# Side-chain recognition in a minibinder for a Nisaea DUF1971 protein

The target was a DUF1971 domain-containing protein from Nisaea, and the binder was a helical miniprotein of 94 residues.

Target sequence: MSTGTGARPALPPGAQHYSSSPRFTEVTVPAKLTGLHRTKPGVWGRLVVEEGALTFIEPGPAEYTDRLAAGEVEVIAPERPHRVAVDGPVVFLVEFYRE

Starting binder: SEDERQDAVKARLKAAGGSGEAQAVRIFNMMTLFSDMGIPVSGSKAAPKEERELKREARELLKEARKERRKVKSPELKEVLTELIEMIRELIRQ

The predicted pose of the binder on its target:
């Protein structure tokens, strides 16, 4: 179930995939992802959920949250603080793009 | 640049090939995750505990990289893993 506001950020047309993380589970997810973090300038991410579910969170005055289930994707815009909340079974990975 | 260095290491891993390539690529991809996405939010009151946890994860990755270098037989793959190890060490020092 997605609870985010309106239109989401989209990858720029010129963005190129350059790396993907390994797959993670609820047991192997690094603290670097569950803690508040951001990407480098110019680095876009695609959070890809393959099994189960997790919650994508962008804190702020109007907190933005999206529950992602299997087959769903969240685009992560450069430099925006975010984290994932993992509260049950999941298999996911992150794809990285840069212009 | 740092991006150029990462790209060169990735290309060298693919060119070296052989037994251990897949594990070396996985370690490289974890290093890239820590470098490009795991940047703590500046000015946050993120506790010293969170910073220690992040560095611990990078040190665990370093141990994996060193173990893999000892395991692989290819001189070219060992050489690339040496460079990858140095990149991880630099990340920990940041």
């Amino acid at each position: 179930m997605s609870t985010g506001t309106g239109a989401r950020p989209a990858l720029p047309p010129g963005a190129q995939h350059y790396s993907s993380s390994p797959r993670f589970t609820e047991v192997t997810v690094p603290a670097k992802l569950t803690g508040l973090h951001r990407t480098k300038p110019g680095v876009w991410g695609r959070l890809v959920v393959e099994e189960g579910a997790l919650t994508f969170i962008e804190p702020g005055p109007a907190e933005y949250t999206d529950r992602l289930a299997a087959g769903e994707v969240e685009v992560i815009a450069p430099e925006r603080p975010h984290r994932v909340a993992v509260d049950g079974p999941v298999v996911f990975l992150v794809e990285f793009y840069r212009e | 640049s740092e991006d150029e260095r990462q790209d060169a290491v990735k290309a060298r891993l693919k060119a070296a090939g052989g037994s251990g390539e897949a594990q070396a690529v996985r370690i490289f991809n974890m290093m890239t995750l820590f470098s490009d996405m795991g940047i703590p939010v500046s000015g946050s009151k993120a506790a010293p505990k969170e910073e220690r946890e992040l560095k611990r994860e990078a040190r665990e990755l370093l141990k994996e990289a060193r173990k893999e270098r000892r395991k692989v037989k290819s001189p070219e793959l060992k050489e690339v893993l040496t460079e990858l190890i140095e990149m991880i060490r630099e990340l920990i020092r940041q």

The site combined a hydrophobic patch (target Phe24, Leu33, Val94 and Phe96), a short helix (target Ala31 to Leu33) and a loop (target Gly35 to Lys40). The binder's second helix laid Met30, Leu33 and Met37 on the patch, and the loop after it ran alongside the target loop. The third helix faced target Pro30, Ala31 and Lys32, while acidic residues on the first paired with target Lys40 and Arg98.

All structures and binding effects here were computed, and only experiment could confirm them. Each trial was compared with the working design, the best found up to that point. Residues belong to the binder unless identified as the target's.

## Trial 1

Pro40→Val, in the binder's loop, gave a predicted loss of affinity. Proline had only grazed target Leu36 and Arg38, whereas valine rested against target Leu36, His37 and Arg38 and made a backbone hydrogen bond with the first. However, Ile39 lost its backbone bond to target Arg38, and Met37 traded target Ile76 and Val94 for other neighbors. These shifts may have outweighed the local gain, and the starting design was kept.

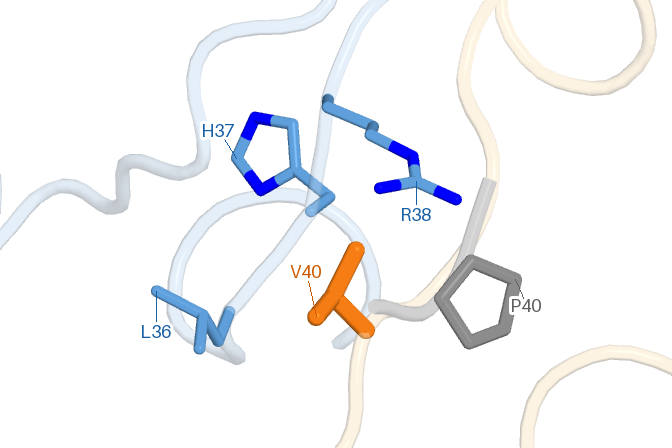
Pro40→Val beside target Leu36, His37 and Arg38, with the old side chain gray, the new one orange and target residues blue. Each close-up shows one of several predicted models, with close polar atoms joined by dashes; some don't hold up in repeat predictions, and the text doesn't count them.

## Trial 2

With Asp36→Asn + Pro40→Asp + Glu57→Gln, computed binding went down sharply. Asn36, at the end of the second helix, kept the hydrogen bond to target Tyr18 but lacked the charge for a salt bridge with target Lys40. Gln57, on the third helix, lost glutamate's hydrogen bonds to the backbone of target Ala31 and Lys32. Either neutralization could have mattered, and a new backbone bond from Asp40 to target Leu36 did not compensate.

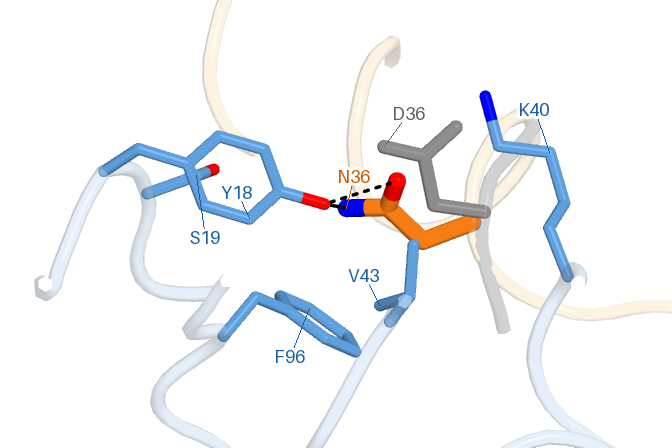
Asp36→Asn with target Tyr18, Lys40, Val43 and Phe96.

## Trial 3

Arg26→Leu + Met30→Lys + Asp36→Lys + Glu53→Leu ranked lower. The leucines preserved contacts with target Pro22 and Ala31, but Lys30 no longer reached target Phe24. Lys36 gave up both the hydrogen bond to target Tyr18 and the salt bridge to target Lys40. Positive charge probably suited neither position, although the effects could not be separated.

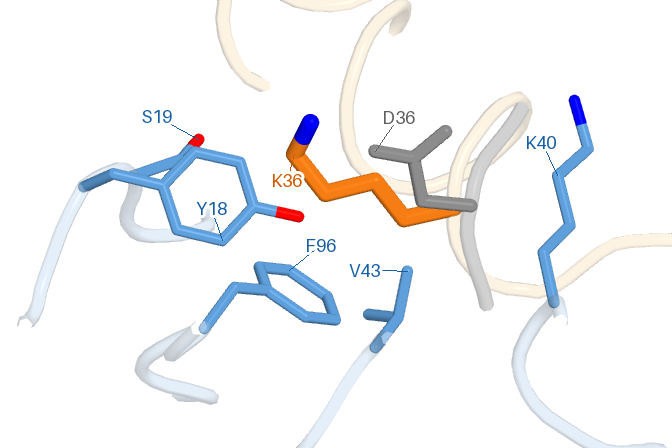
Asp36→Lys with target Tyr18, Lys40 and Phe96.

## Trial 4

Predicted binding was much weaker with Leu33→Ile + Ile39→Met + Leu54→Val + Glu57→Asp. On the hydrophobic patch, the β-branched Ile33 exchanged target Leu33 for target Ser21 and Lys32. Val54 lost a backbone bond to target Lys32, while Met39 added contact with target Thr39. The shorter Asp57 still bonded to target Ala31 but left target Pro30 and Lys32, suggesting that reach might matter as well as charge.

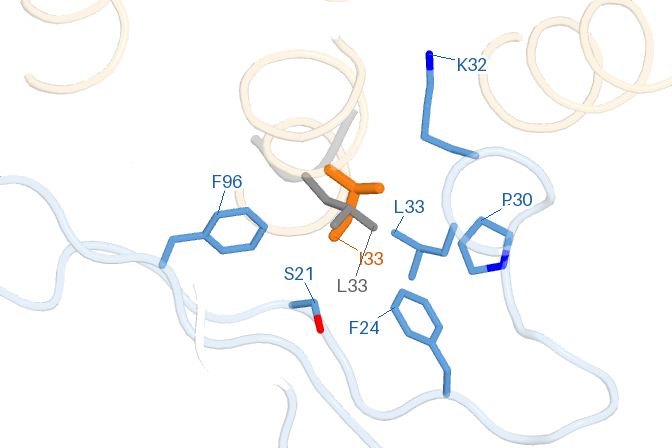
Leu33→Ile among target Ser21, Phe24, Leu33 and Phe96.

## Trial 5

Asp7→Glu + Lys10→Arg + Leu33→His + Val41→Ala produced a large predicted loss, and the complex could not be modelled reliably. The first-helix substitutions conserved the charges facing target Arg98 and Tyr18. The others put a polar ring on the hydrophobic patch and shortened the side chain adjoining target Leu36, His37 and Pro81. On chemical grounds, these were the likelier causes.

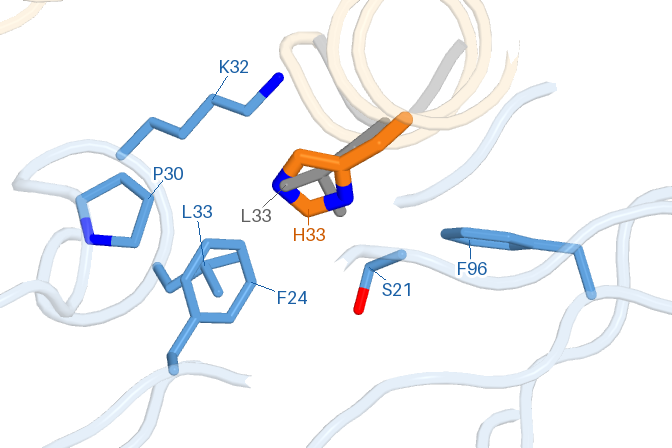
Leu33→His near target Phe24, Leu33 and Phe96.

## Trial 6

Ser35→Ile, on the second helix, was expected to enhance affinity. Both side chains only brushed target Lys40, so direct contact did not explain the result. Elsewhere, Glu50 settled against target Leu36 and hydrogen-bonded to its backbone, perhaps through a small adjustment of the binder. This variant became the working design.

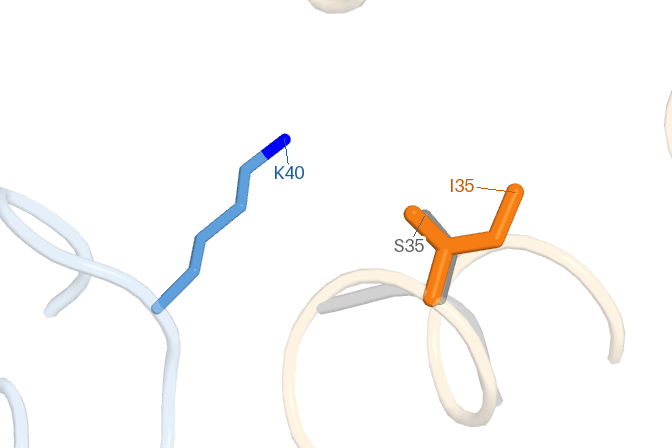
Ser35→Ile next to target Lys40.

## Trial 7

For Lys10→Arg + Asp36→Asn + Ile39→Met + Glu50→Lys, computed binding went down. Arg10 added contact with target Tyr18 but brought positive charge close to target Arg98. Asn36 again forfeited the salt bridge to target Lys40, and Lys50 let go of target Leu36. Together, the charge changes plausibly outweighed Met39's extra contact with target Thr39.

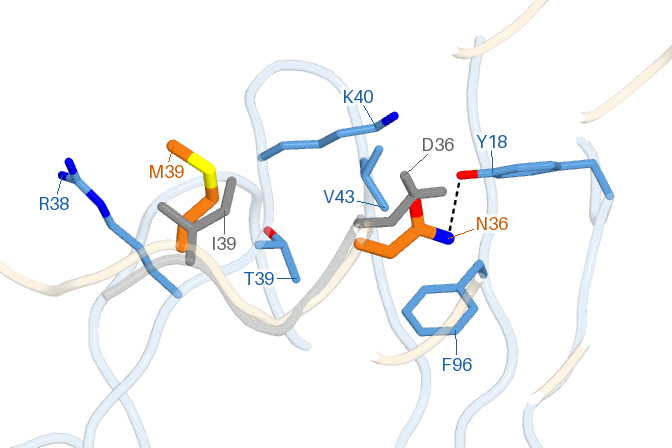
Asp36→Asn + Ile39→Met with target Tyr18, Arg38, Thr39 and Lys40.

## Trial 8

Asp36→Glu + Ile39→Glu + Glu50→Thr + Leu54→Phe gave a predicted gain. Glu36 retained aspartate's bonds to target Tyr18 and Lys40, and its longer chain also lay against target Tyr18, Val43 and Phe96. Phe54 touched target Lys32, as leucine had, while Glu39 and Thr50 largely withdrew from target Arg38 and Leu36, respectively.

Glu36 offered the clearest explanation, combining charge pairing with nonpolar contact, but it was not tested alone. All four substitutions entered the working design.

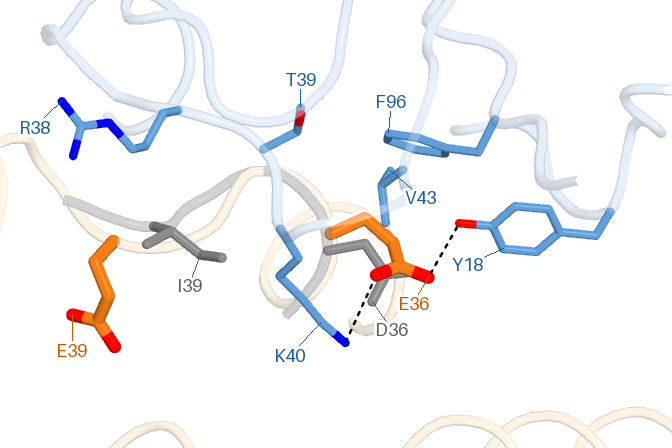
Asp36→Glu + Ile39→Glu with target Tyr18, Arg38, Lys40, Val43 and Phe96.

## Trial 9

Glu57→Trp was expected to reduce affinity greatly, and it left no dependable binding geometry. Glutamate had leaned on target Pro30 and hydrogen-bonded to the backbone of target Ala31. Backbone NH groups at the start of a helix are natural partners for a carboxylate, a role that a bulky indole presumably could not fill.

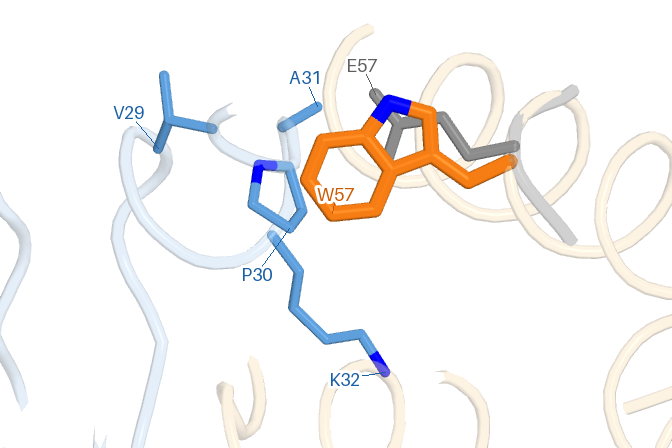
Glu57→Trp, superimposed on the working design's pose, near target Pro30, Ala31 and Lys32.

## Trial 10

Asn29→Lys + Met37→Leu + Glu68→Leu + Pro75→Lys left predicted binding essentially unchanged. Lys29, on the second helix, made firmer contact with target Ser20 to Pro22. Leu37 kept methionine's neighbors except target Thr39, and positions 68 and 75 remained outside the interface. The small gains and losses may have balanced, and the working design stood.

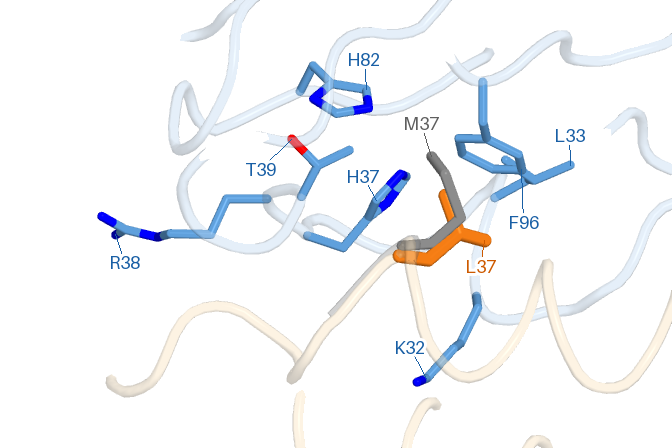
Met37→Leu among target Leu33, His37, Thr39 and Phe96.

## Trial 11

Met30→Gln, on the second helix, ranked lower. Glutamine still met target Pro22 and Phe24 but lost target Pro30. Because the side chains are similar in length, the likely cost was placing a polar amide against nonpolar rings that suited methionine better.

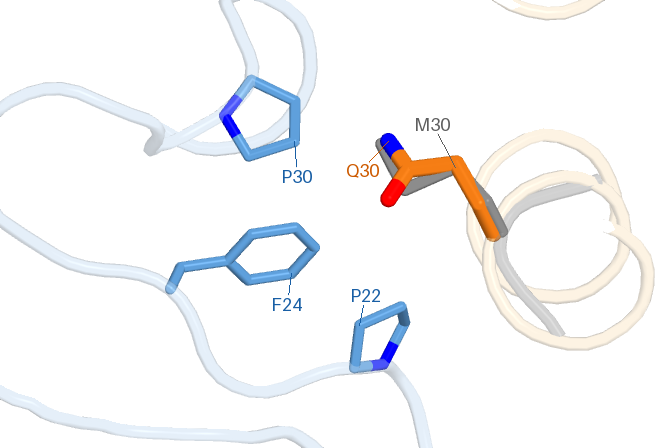
Met30→Gln facing target Pro22, Phe24 and Pro30.

## Trial 12

Computed binding fell steeply with Glu2→Val + Glu39→Gln + Val41→Ala + Glu57→Ala. Val2 removed a first-helix salt bridge to target Lys40. In the loop, Gln39 gained a backbone bond to target Arg38, while Ala41 lost one to target Leu36. Ala57 made no lasting contact with the target, and trial 9 made this a leading suspect.

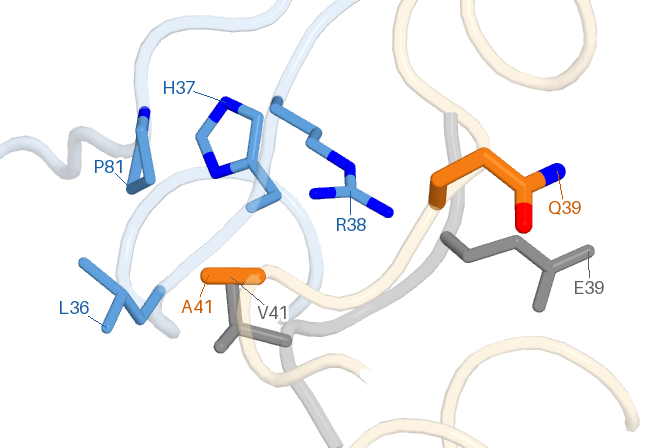
Val41→Ala + Glu39→Gln along target Leu36, His37, Arg38 and Pro81.

## Trial 13

Glu57→Ile brought a large predicted loss, with no trustworthy placement of the binder. Isoleucine is much smaller than tryptophan, so bulk alone was an unlikely explanation for both results. Neither side chain could accept a hydrogen bond from the backbone of target Ala31.

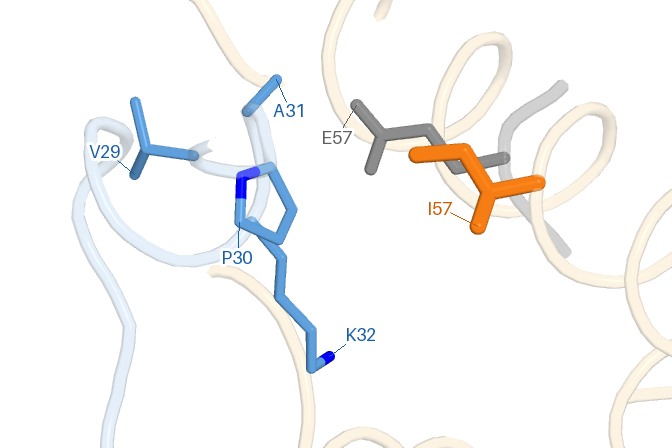
Glu57→Ile near target Pro30, Ala31 and Lys32.

## Trial 14

Phe34→Tyr + Glu36→Asp + Glu57→Gly ranked far lower. On the second helix, Tyr34 touched target Lys32 without the earlier backbone bond, and Asp36 kept its polar partners but fell short of target Val43. Gly57 abandoned target Pro30 and Ala31 altogether. That was probably the main cost, and glycine may also have loosened the third helix.

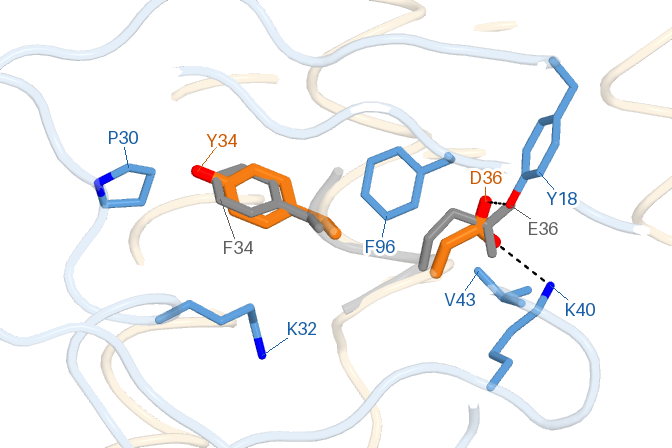
Glu36→Asp + Phe34→Tyr with target Tyr18, Lys32, Lys40 and Val43.

## Trial 15

With Glu36→Arg + Met37→Phe + Glu57→Gly, predicted binding was far weaker, and the binder's position became uncertain. The substitutions reversed the charge beside target Lys40, put a rigid ring where methionine had fitted among target Leu33, His37 and Phe96, and removed the carboxylate facing target Ala31. Any of them could have contributed.

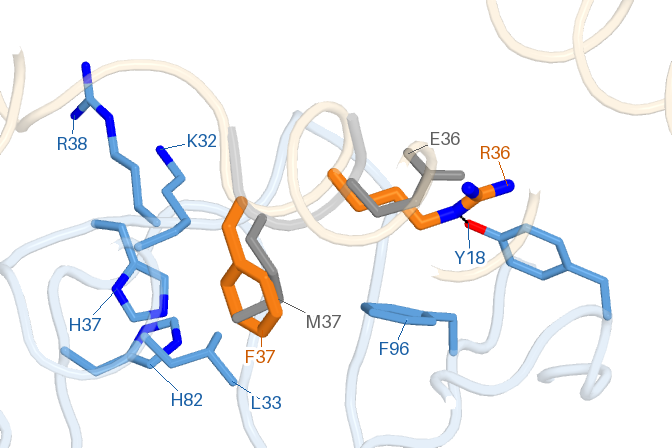
Met37→Phe + Glu36→Arg near target Leu33, His37, Tyr18 and Phe96.

## Trial 16

Met37→Leu, this time alone, ranked about level with the working design. Leucine lost target Thr39 but maintained contact with target Lys32, Leu33, His37 and Phe96. In this setting, either aliphatic side chain apparently served. Methionine was retained.

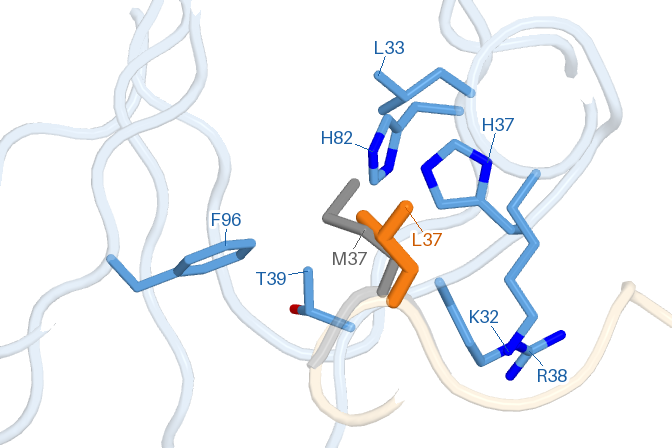
Met37→Leu with target Lys32, Leu33, His37, Thr39 and Phe96.

## Trial 17

Asp3→Glu + Phe34→Leu + Glu39→Val was expected to reduce affinity severely, and no credible complex emerged. Previously, Asp3 had paired with target Lys40, the Phe34 backbone had bonded to target Lys32, and Glu39 had skimmed target His37 and Arg38. Those contacts did not account for so large an effect, though the aromatic ring at position 34 may have supported the local structure.

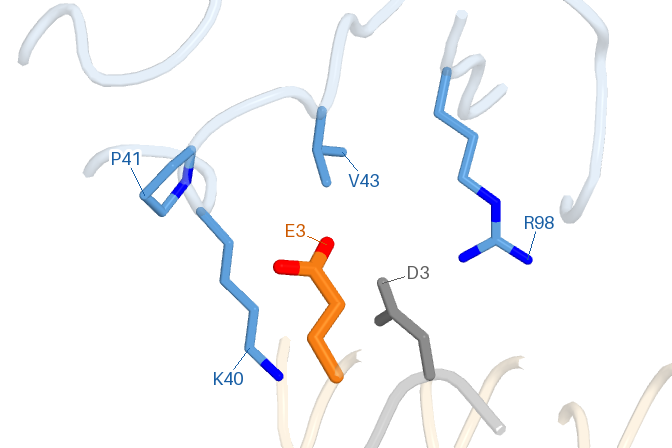
Asp3→Glu near target Lys40, Val43 and Arg98.

## Trial 18

Computed binding went up with Thr32→Val + Phe34→Tyr + Pro40→Val. Val32, on the second helix, stayed at the fringe near target Ser19, and Tyr34 preserved the backbone bond to target Lys32. Val40 touched the target only lightly, but neighboring Glu39 gained a backbone bond to target Arg38, the bond that position 39 had lost in trial 1. The effect of Val40 may therefore have depended on its surroundings. No substitution could be credited individually, and all three joined the working design.

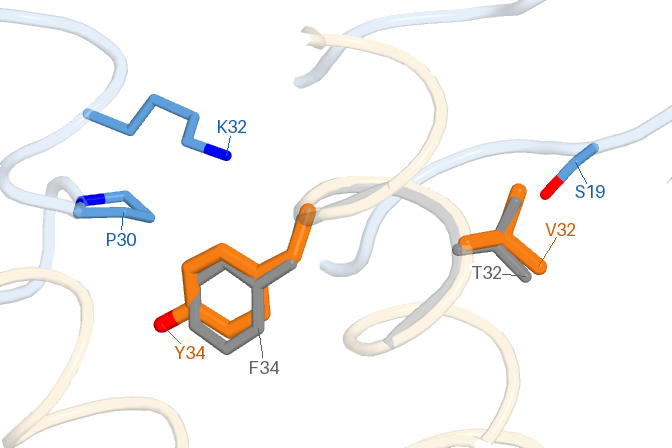
Phe34→Tyr + Thr32→Val with target Ser19, Pro30 and Lys32.

## Trial 19

Asn29→Arg + Ile35→Met + Met37→Leu gave a large predicted loss, without a well-defined bound arrangement. Asn29 had hovered by target Ser19 to Pro22, Ile35 had rested on target Lys40, and Met37 had occupied the hydrophobic patch. Leu37 had been tolerated earlier, which cast suspicion on the long, charged Arg29 or the removal of Ile35, but the cause remained unresolved.

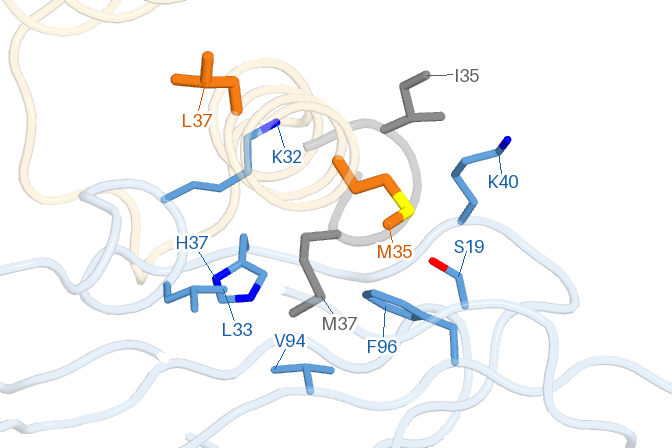
Met37→Leu + Ile35→Met, superimposed on the working design's pose, near target Leu33, His37, Lys40 and Phe96.

## What the target asks of a binder

The best design came from trial 18 and also carried the substitutions of trials 6 and 8. It ranked far above the start in predicted binding, with a confidently modelled interface.

Final binder: SEDERQDAVKARLKAAGGSGEAQAVRIFNMMVLYIEMGEVVSGSKAAPKTEREFKREARELLKEARKERRKVKSPELKEVLTELIEMIRELIRQ

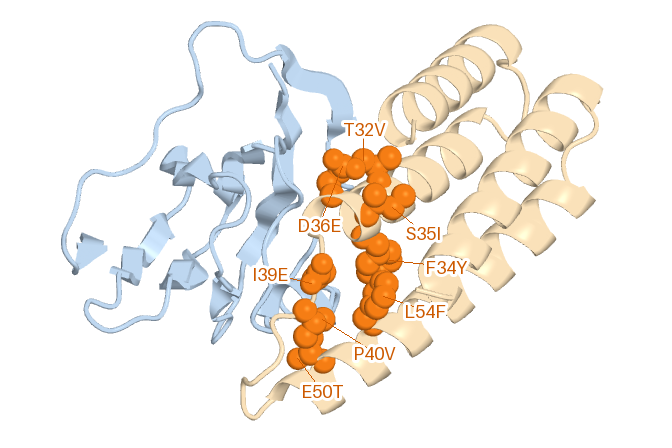
The final complex, with the target pale blue, the binder pale orange and side chains that differ from the start shown as orange spheres.

The predictions favored glutamate at two anchoring positions. Glu57 bonded to the backbone of target Ala31, and every variant replacing it ranked far lower, although only tryptophan and isoleucine were tested alone. Glu36 linked target Tyr18 and Lys40 while covering target Val43 and Phe96. Neutral or basic replacements there appeared only in lower-ranking combinations.

On the hydrophobic patch, the models preferred aliphatic side chains: Met30 against target Pro22 and Phe24, Leu33 against target Phe24, Val94 and Phe96, and Met37 against target Leu33, His37 and Phe96. Leucine was an even exchange at position 37 when tested alone. Isoleucine was favored over serine at position 35.

Around this core, Glu39 and Val41 paired backbone to backbone with target Arg38 and Leu36, Tyr34 and Phe54 flanked target Lys32, and Asp7 and Lys10 engaged target Arg98 and Tyr18. The predictions argued most clearly against replacing Glu57 or making position 30 polar. More tentatively, they disfavored positive charge at position 36, changes to Leu33 and shortening Val41.